Researcher: The surface in question lies on the PDZ domain of human PALS1, where an 87-residue minibinder covers several strands, the neighbouring loops and one side of a helix.

The target sequence is IVRIEKARDIPLGATVRNEMDSVIISRIVKGGAAEKSGLLHEGDEVLEINGIEIRGKDVNEVFDLLSDMHGTLTFVLIPSQ

The binder starts as SNYLEGLFDYLVKSIKKMGGEGAKSIAGLLRELMKAANKKDKKEVARIVSDLKQMLRMFSLKDLKMTKADRKQAIANLDAVLKLMNQ

Predicted structure:
């Protein structure tokens, strides 16, 4: 479990992709909350965010979910390494 | 093709006015997209197009120095690149 602080006006700064039903971190964007935290890495699978199951959601659904969120975001991940 | 070159010119011009690390990330991905398209690597093109579209939506219009129409057109151009790879 990792916790990342996301201000309302700063993007999380992580792109995602689908691999079958899995949602995978695709890129970490410089200047975003994810890069500053150092806790998310390319290739990590996202299982849950703030208790919401992510597996099976498409990229647009994940984007919409994250756009409504701020403050402490709690991620449940499977690390790539 | 001229369409791909037009997309790159459009996005590079818009991104040159961004002063931050986001601009570097977007510019680098555009170069990678051009390389993947030239190699006809459909899977890599699709991945890069998805990342670029997410980044365009992630930043505010003010940060991108784009109008709403500019962002919509950039997204449409990225979709067109992917469509050409599927012909």
């Amino acid at each position: 479990i990792v916790r990342i602080e996301k201000a309302r006006d700063i993007p999380l700064g992580a792109t995602v992709r689908n691999e079958m039903d899995s949602v995978i971190i695709s890129r970490i964007v410089k200047g975003g909350a994810a890069e500053k935290s150092g806790l998310l890495h390319e290739g990590d699978e996202v299982l849950e965010i703030n208790g919401i199951e992510i597996r099976g959601k498409d990229v647009n659904e994940v984007f919409d979910l994250l756009s409504d969120m701020h403050g402490t975001l709690t991620f449940v991940l499977i690390p790539s390494q | 093709s001229n369409y791909l070159e037009g997309l790159f010119d459009y996005l590079v011009k818009s991104i040159k006015k961004m002063g931050g690390e986001g601009a570097k990330s977007i510019a680098g991905l555009l170069r990678e997209l051009m390389k993947a398209a030239n190699k006809k690597d459909k899977k890599e093109v699709a991945r890069i197009v998805s990342d670029l579209k997410q980044m365009l939506r992630m930043f505010s219009l003010k940060d991108l120095k784009m109008t709403k129409a500019d962002r919509k057109q950039a997204i449409a151009n990225l979709d067109a690149v992917l469509k050409l790879m599927n012909q």

Modeller: All the structures and binding outcomes we discuss are computed, with no experimental measurement behind them. The binder's helix 3 supplies most of the starting interface, helped by helix 2 and a loop.

Researcher: Take the binder mutations D9->N + K24->E + R57->K. Would you expect weaker binding than at the start?

Modeller: No, comparable binding is expected, so the starting design remains the current lead. On helix 3, K57 still rests against target F63 but lacks arginine's hydrogen bond to target N60. Positions 9 and 24 have no stable contact either way. New hydrogen bonds from helix 2 to the target backbone at K30 and G31 may compensate.

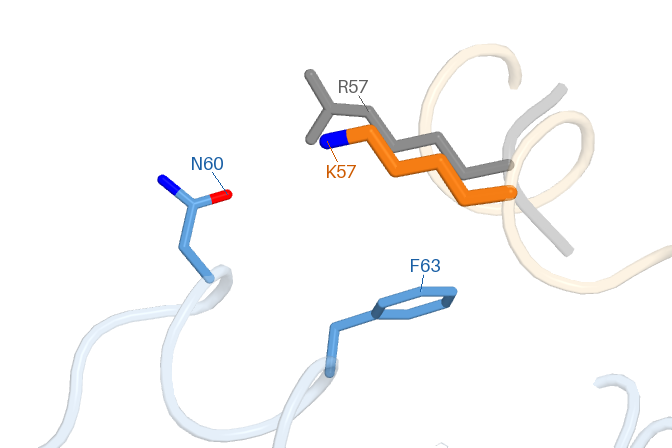
R57->K beside target N60 and F63, with the old side chain gray, the new one orange and target residues blue. Each close-up shows one of several predicted models, with close polar atoms joined by dashes; only those that persist from model to model count as bonds in the text.

Researcher: Does D51->K + Q54->N + M58->I give better affinity?

Modeller: No, predicted affinity is far poorer. In the current lead, D51 hydrogen-bonds to target T15 and S26 and forms a salt bridge with target R27. Q54 bonds to the target's V16 backbone, and M58 covers target P11 and G13. The variant cannot be placed reliably. Lysine plausibly repels R27, but this step cannot separate the three helix 3 mutations.

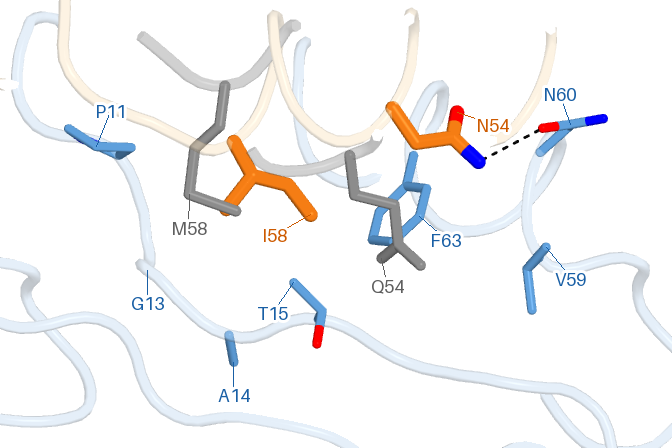
M58->I and Q54->N with target P11, G13, T15, V59 and F63.

Researcher: Is binding up, down or flat after M55->W?

Modeller: Down, in the prediction. Both side chains reach from helix 3 to target V29, while binder E21 trades packing against target K30 for a salt bridge. The contacts offer no clear cause, though tryptophan may be too bulky here.

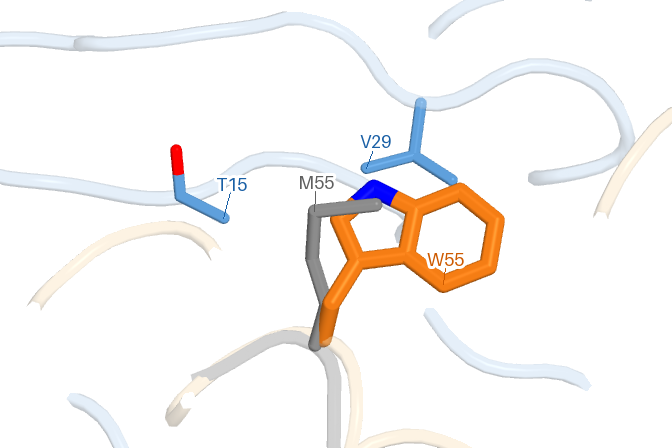
M55->W near target T15 and V29.

Researcher: Is K13->E + S25->I + E32->G an improvement?

Modeller: No, it is a predicted regression. On helix 2, I25 lies against target V29 and K30, which serine only grazes, while positions 13 and 32 hold no lasting contact before or after. Salt bridges appear elsewhere, but binder E21 and Q54 lose their packing on target K30 and V59, respectively. No single mutation can be blamed.

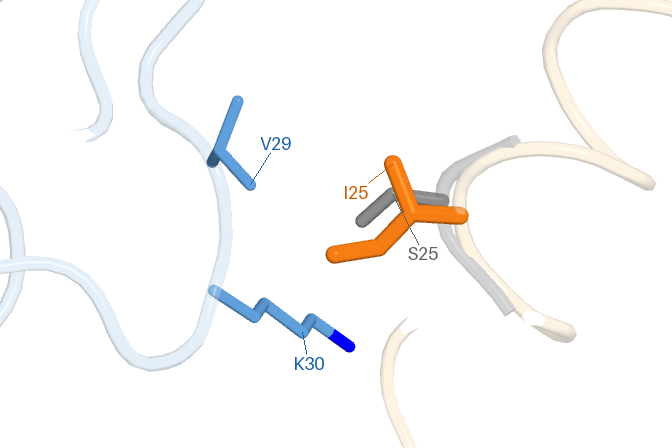
S25->I beside target V29 and K30.

Researcher: How does E32->W fare against the current lead?

Modeller: About equally, as modelled. Neither glutamate nor tryptophan engages the target consistently from this helix 2 position, so the large ring appears to add little.

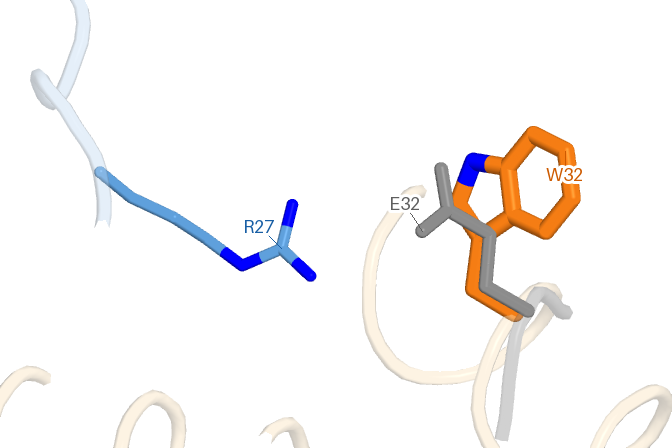
E32->W with target R27.

Researcher: True or false: M58->Q costs some binding.

Modeller: False; predicted binding is retained, and the starting design still leads. Glutamine gives up methionine's packing on target P11 and G13, but hydrogen-bonds to the target backbone at G13 and A14 and meets target F63. Exposed backbone seems to let a polar amide substitute for a hydrophobic side chain.

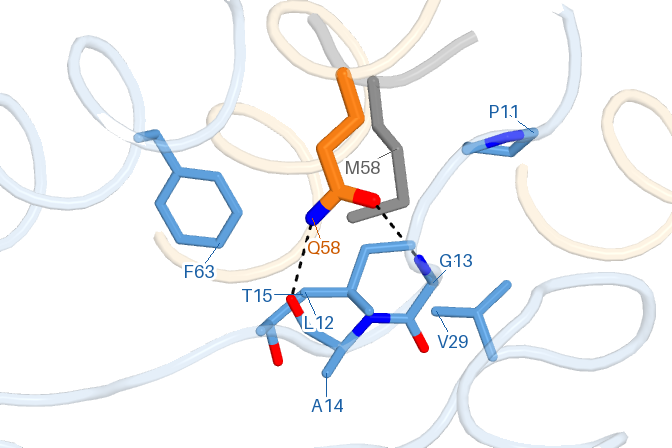
M58->Q among target P11, G13, A14 and F63.

Researcher: Would you expect K13->A + S14->L + L29->A to bind less well?

Modeller: No, far better binding is expected, and this becomes the current lead. On helix 2, L29 presses against target R27, whereas alanine only brushes it. Binder Q54 and M58 now reach target F63, and binder R57 pairs with target D64. A smaller residue may let the helices settle differently. Positions 13 and 14 on helix 1 stay off the interface, but alanine and leucine could stabilize the fold, so the credit belongs to the set.

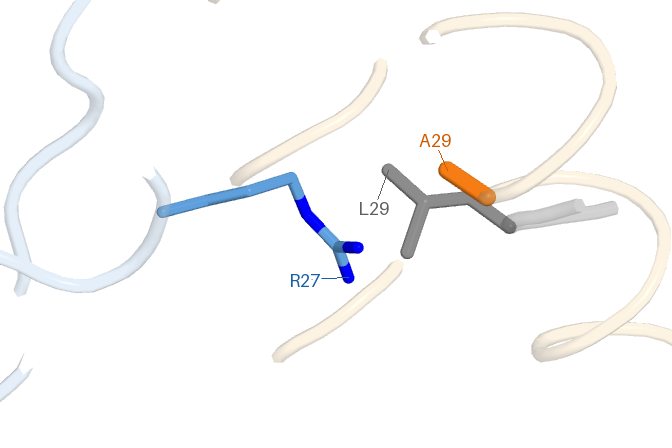
L29->A beside target R27.

Researcher: Does E21->K + M55->I + R57->G improve on that affinity?

Modeller: No, computed affinity is poorer. K21 loses glutamate's contacts with target K30 and G31. I55 keeps target V29 but exchanges target R27 for T15. G57 forfeits the salt bridge to target D64 and most contact with target F63, and glycine may also loosen helix 3. Any of these could contribute.

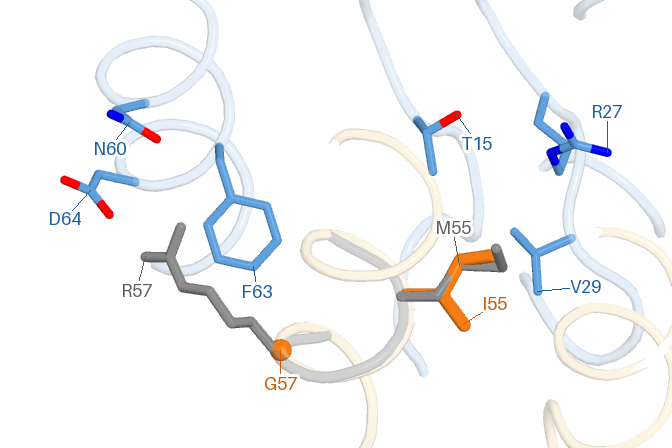
M55->I and R57->G with target T15, R27, V29, F63 and D64.

Researcher: And E21->K alone: up, down or flat?

Modeller: Slightly down, by prediction. Glutamate on helix 2 lies against target K30 and G31, while lysine merely skims G31, perhaps repelled by K30. The milder loss suggests that the other two mutations together add to the previous step's penalty.

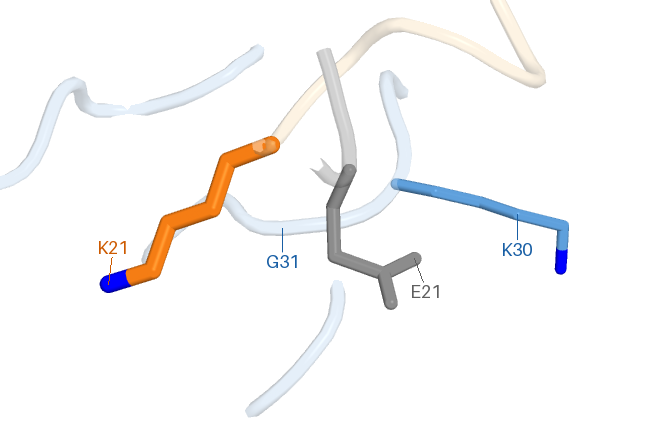
E21->K near target K30 and G31.

Researcher: Does G22->D represent an improvement?

Modeller: No, modelled binding regresses. Either residue on helix 2 scarcely reaches target K30. Elsewhere some contacts form, but binder Q54 leaves target V59 and binder R57 loses its bridge to target D64. Aspartate may shift how the binder sits, despite its seemingly suitable charge.

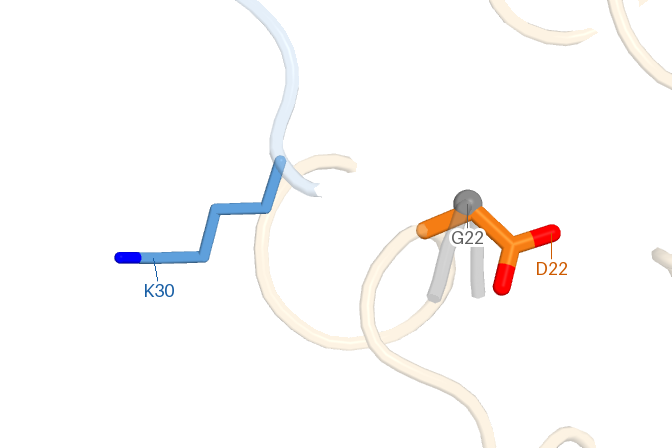
G22->D near target K30.

Researcher: Briefly, how does E32->D fare?

Modeller: Slightly better in the prediction, and it is carried forward. In the current lead, unlike the start, E32 forms a salt bridge with target R27. Aspartate keeps it, and binder M55 gains contact with target T15. The shorter acid may hold that pairing with less flexibility.

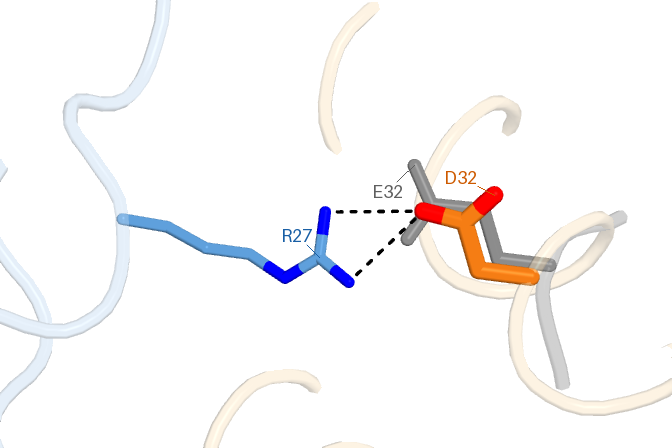
E32->D beside target R27.

Researcher: True or false: R47->Y sacrifices some binding.

Modeller: False; it gains predicted binding and joins the current lead. On helix 3, arginine lies against target R17, putting two positive charges together. Tyrosine keeps the contact without the charge, which probably relieves repulsion, and aromatic rings generally make good partners for arginine.

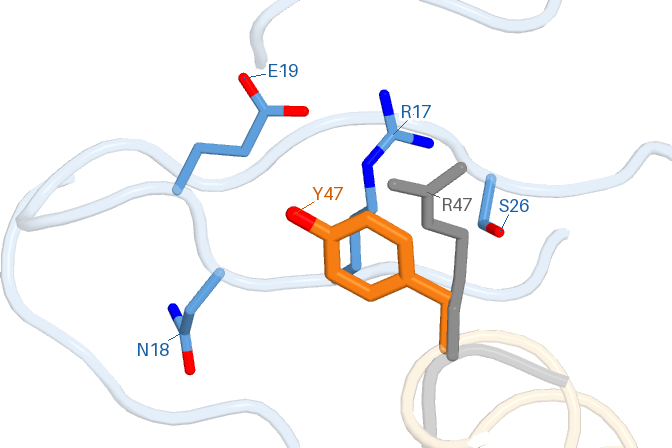
R47->Y with target R17, N18, E19 and S26.

Researcher: Would you anticipate weaker binding from M66->I?

Modeller: No, comparable binding is anticipated, and the mutation is not kept. Neither side chain at this loop position makes sustained contact with the target. Binder E21 gains a hydrogen bond to the target's G31 backbone, without evident benefit.

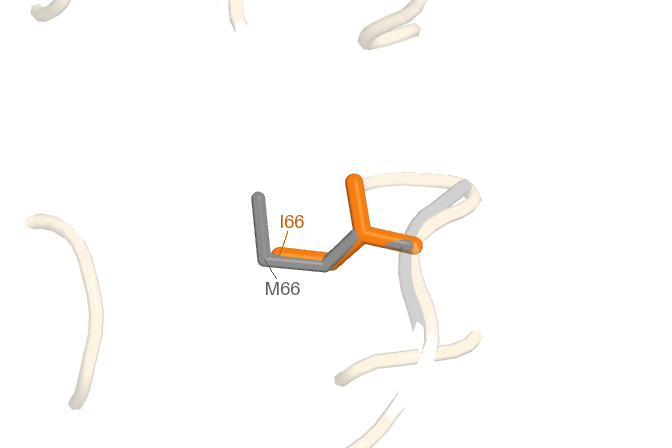
M66->I, with no target residue near enough to draw.

Researcher: Does the reversal D32->E give better affinity with Y47 in place?

Modeller: No, poorer affinity is predicted, so D32 stays. Both acids pair with target R27, but with glutamate, binder E21, A29 and D51 lose their packing against target K30, R27 and T15, respectively. The extra length may preserve the bridge at the expense of the surrounding fit.

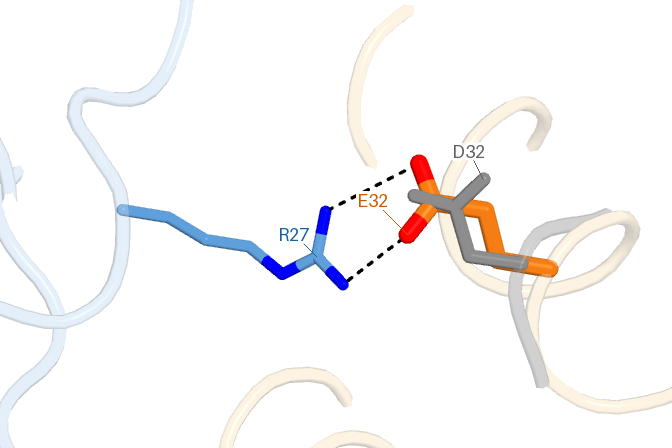
D32->E beside target R27.

Researcher: Up, down or flat after D51->T?

Modeller: Far down, as computed. Threonine still touches target T15 and R27 and hydrogen-bonds to target S26, but the R27 salt bridge and the T15 hydrogen bond disappear. Helix 2 also loses packing on target V29 and K30. Along with the earlier lysine variant, this suggests that the carboxylate is what matters.

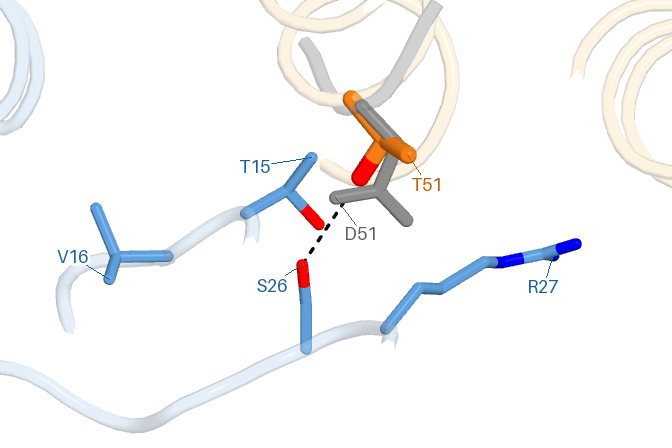
D51->T among target T15, V16, S26 and R27.

Researcher: Which design is best overall?

Modeller: The one carrying K13->A + S14->L + L29->A + E32->D + R47->Y. It is predicted to bind far better than the start, with moderate confidence in its interface.

Its sequence is SNYLEGLFDYLVALIKKMGGEGAKSIAGALRDLMKAANKKDKKEVAYIVSDLKQMLRMFSLKDLKMTKADRKQAIANLDAVLKLMNQ

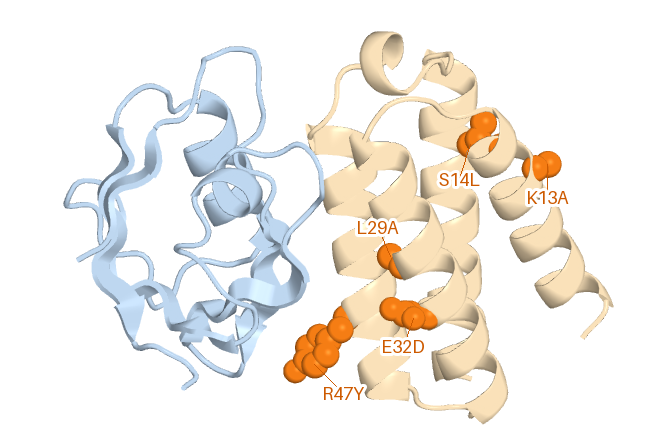
The final complex, with the target pale blue, the binder pale orange and side chains that differ from the start as orange spheres.

Researcher: What does this target want from a binder?

Modeller: The predictions favor acids around target R27: above all binder D51, which also bonds to target T15 and S26, and then aspartate over glutamate at binder position 32. Opposite target R17, they prefer tyrosine to arginine at 47. They also favor binder A13, L14 and A29 as a group.

Binder M55, M58 and F59 supply hydrophobic cover around target V29 and P11, although glutamine is tolerated at 58 in the starting design. Binder Q54 offers an amide to the target's V16 backbone, and the long, basic R57 reaches target F63 and D64.

On the binder, the predictions argue against removing the charge at 51, placing tryptophan at 55 or aspartate at 22 and, more mildly, putting lysine at 21 near target K30.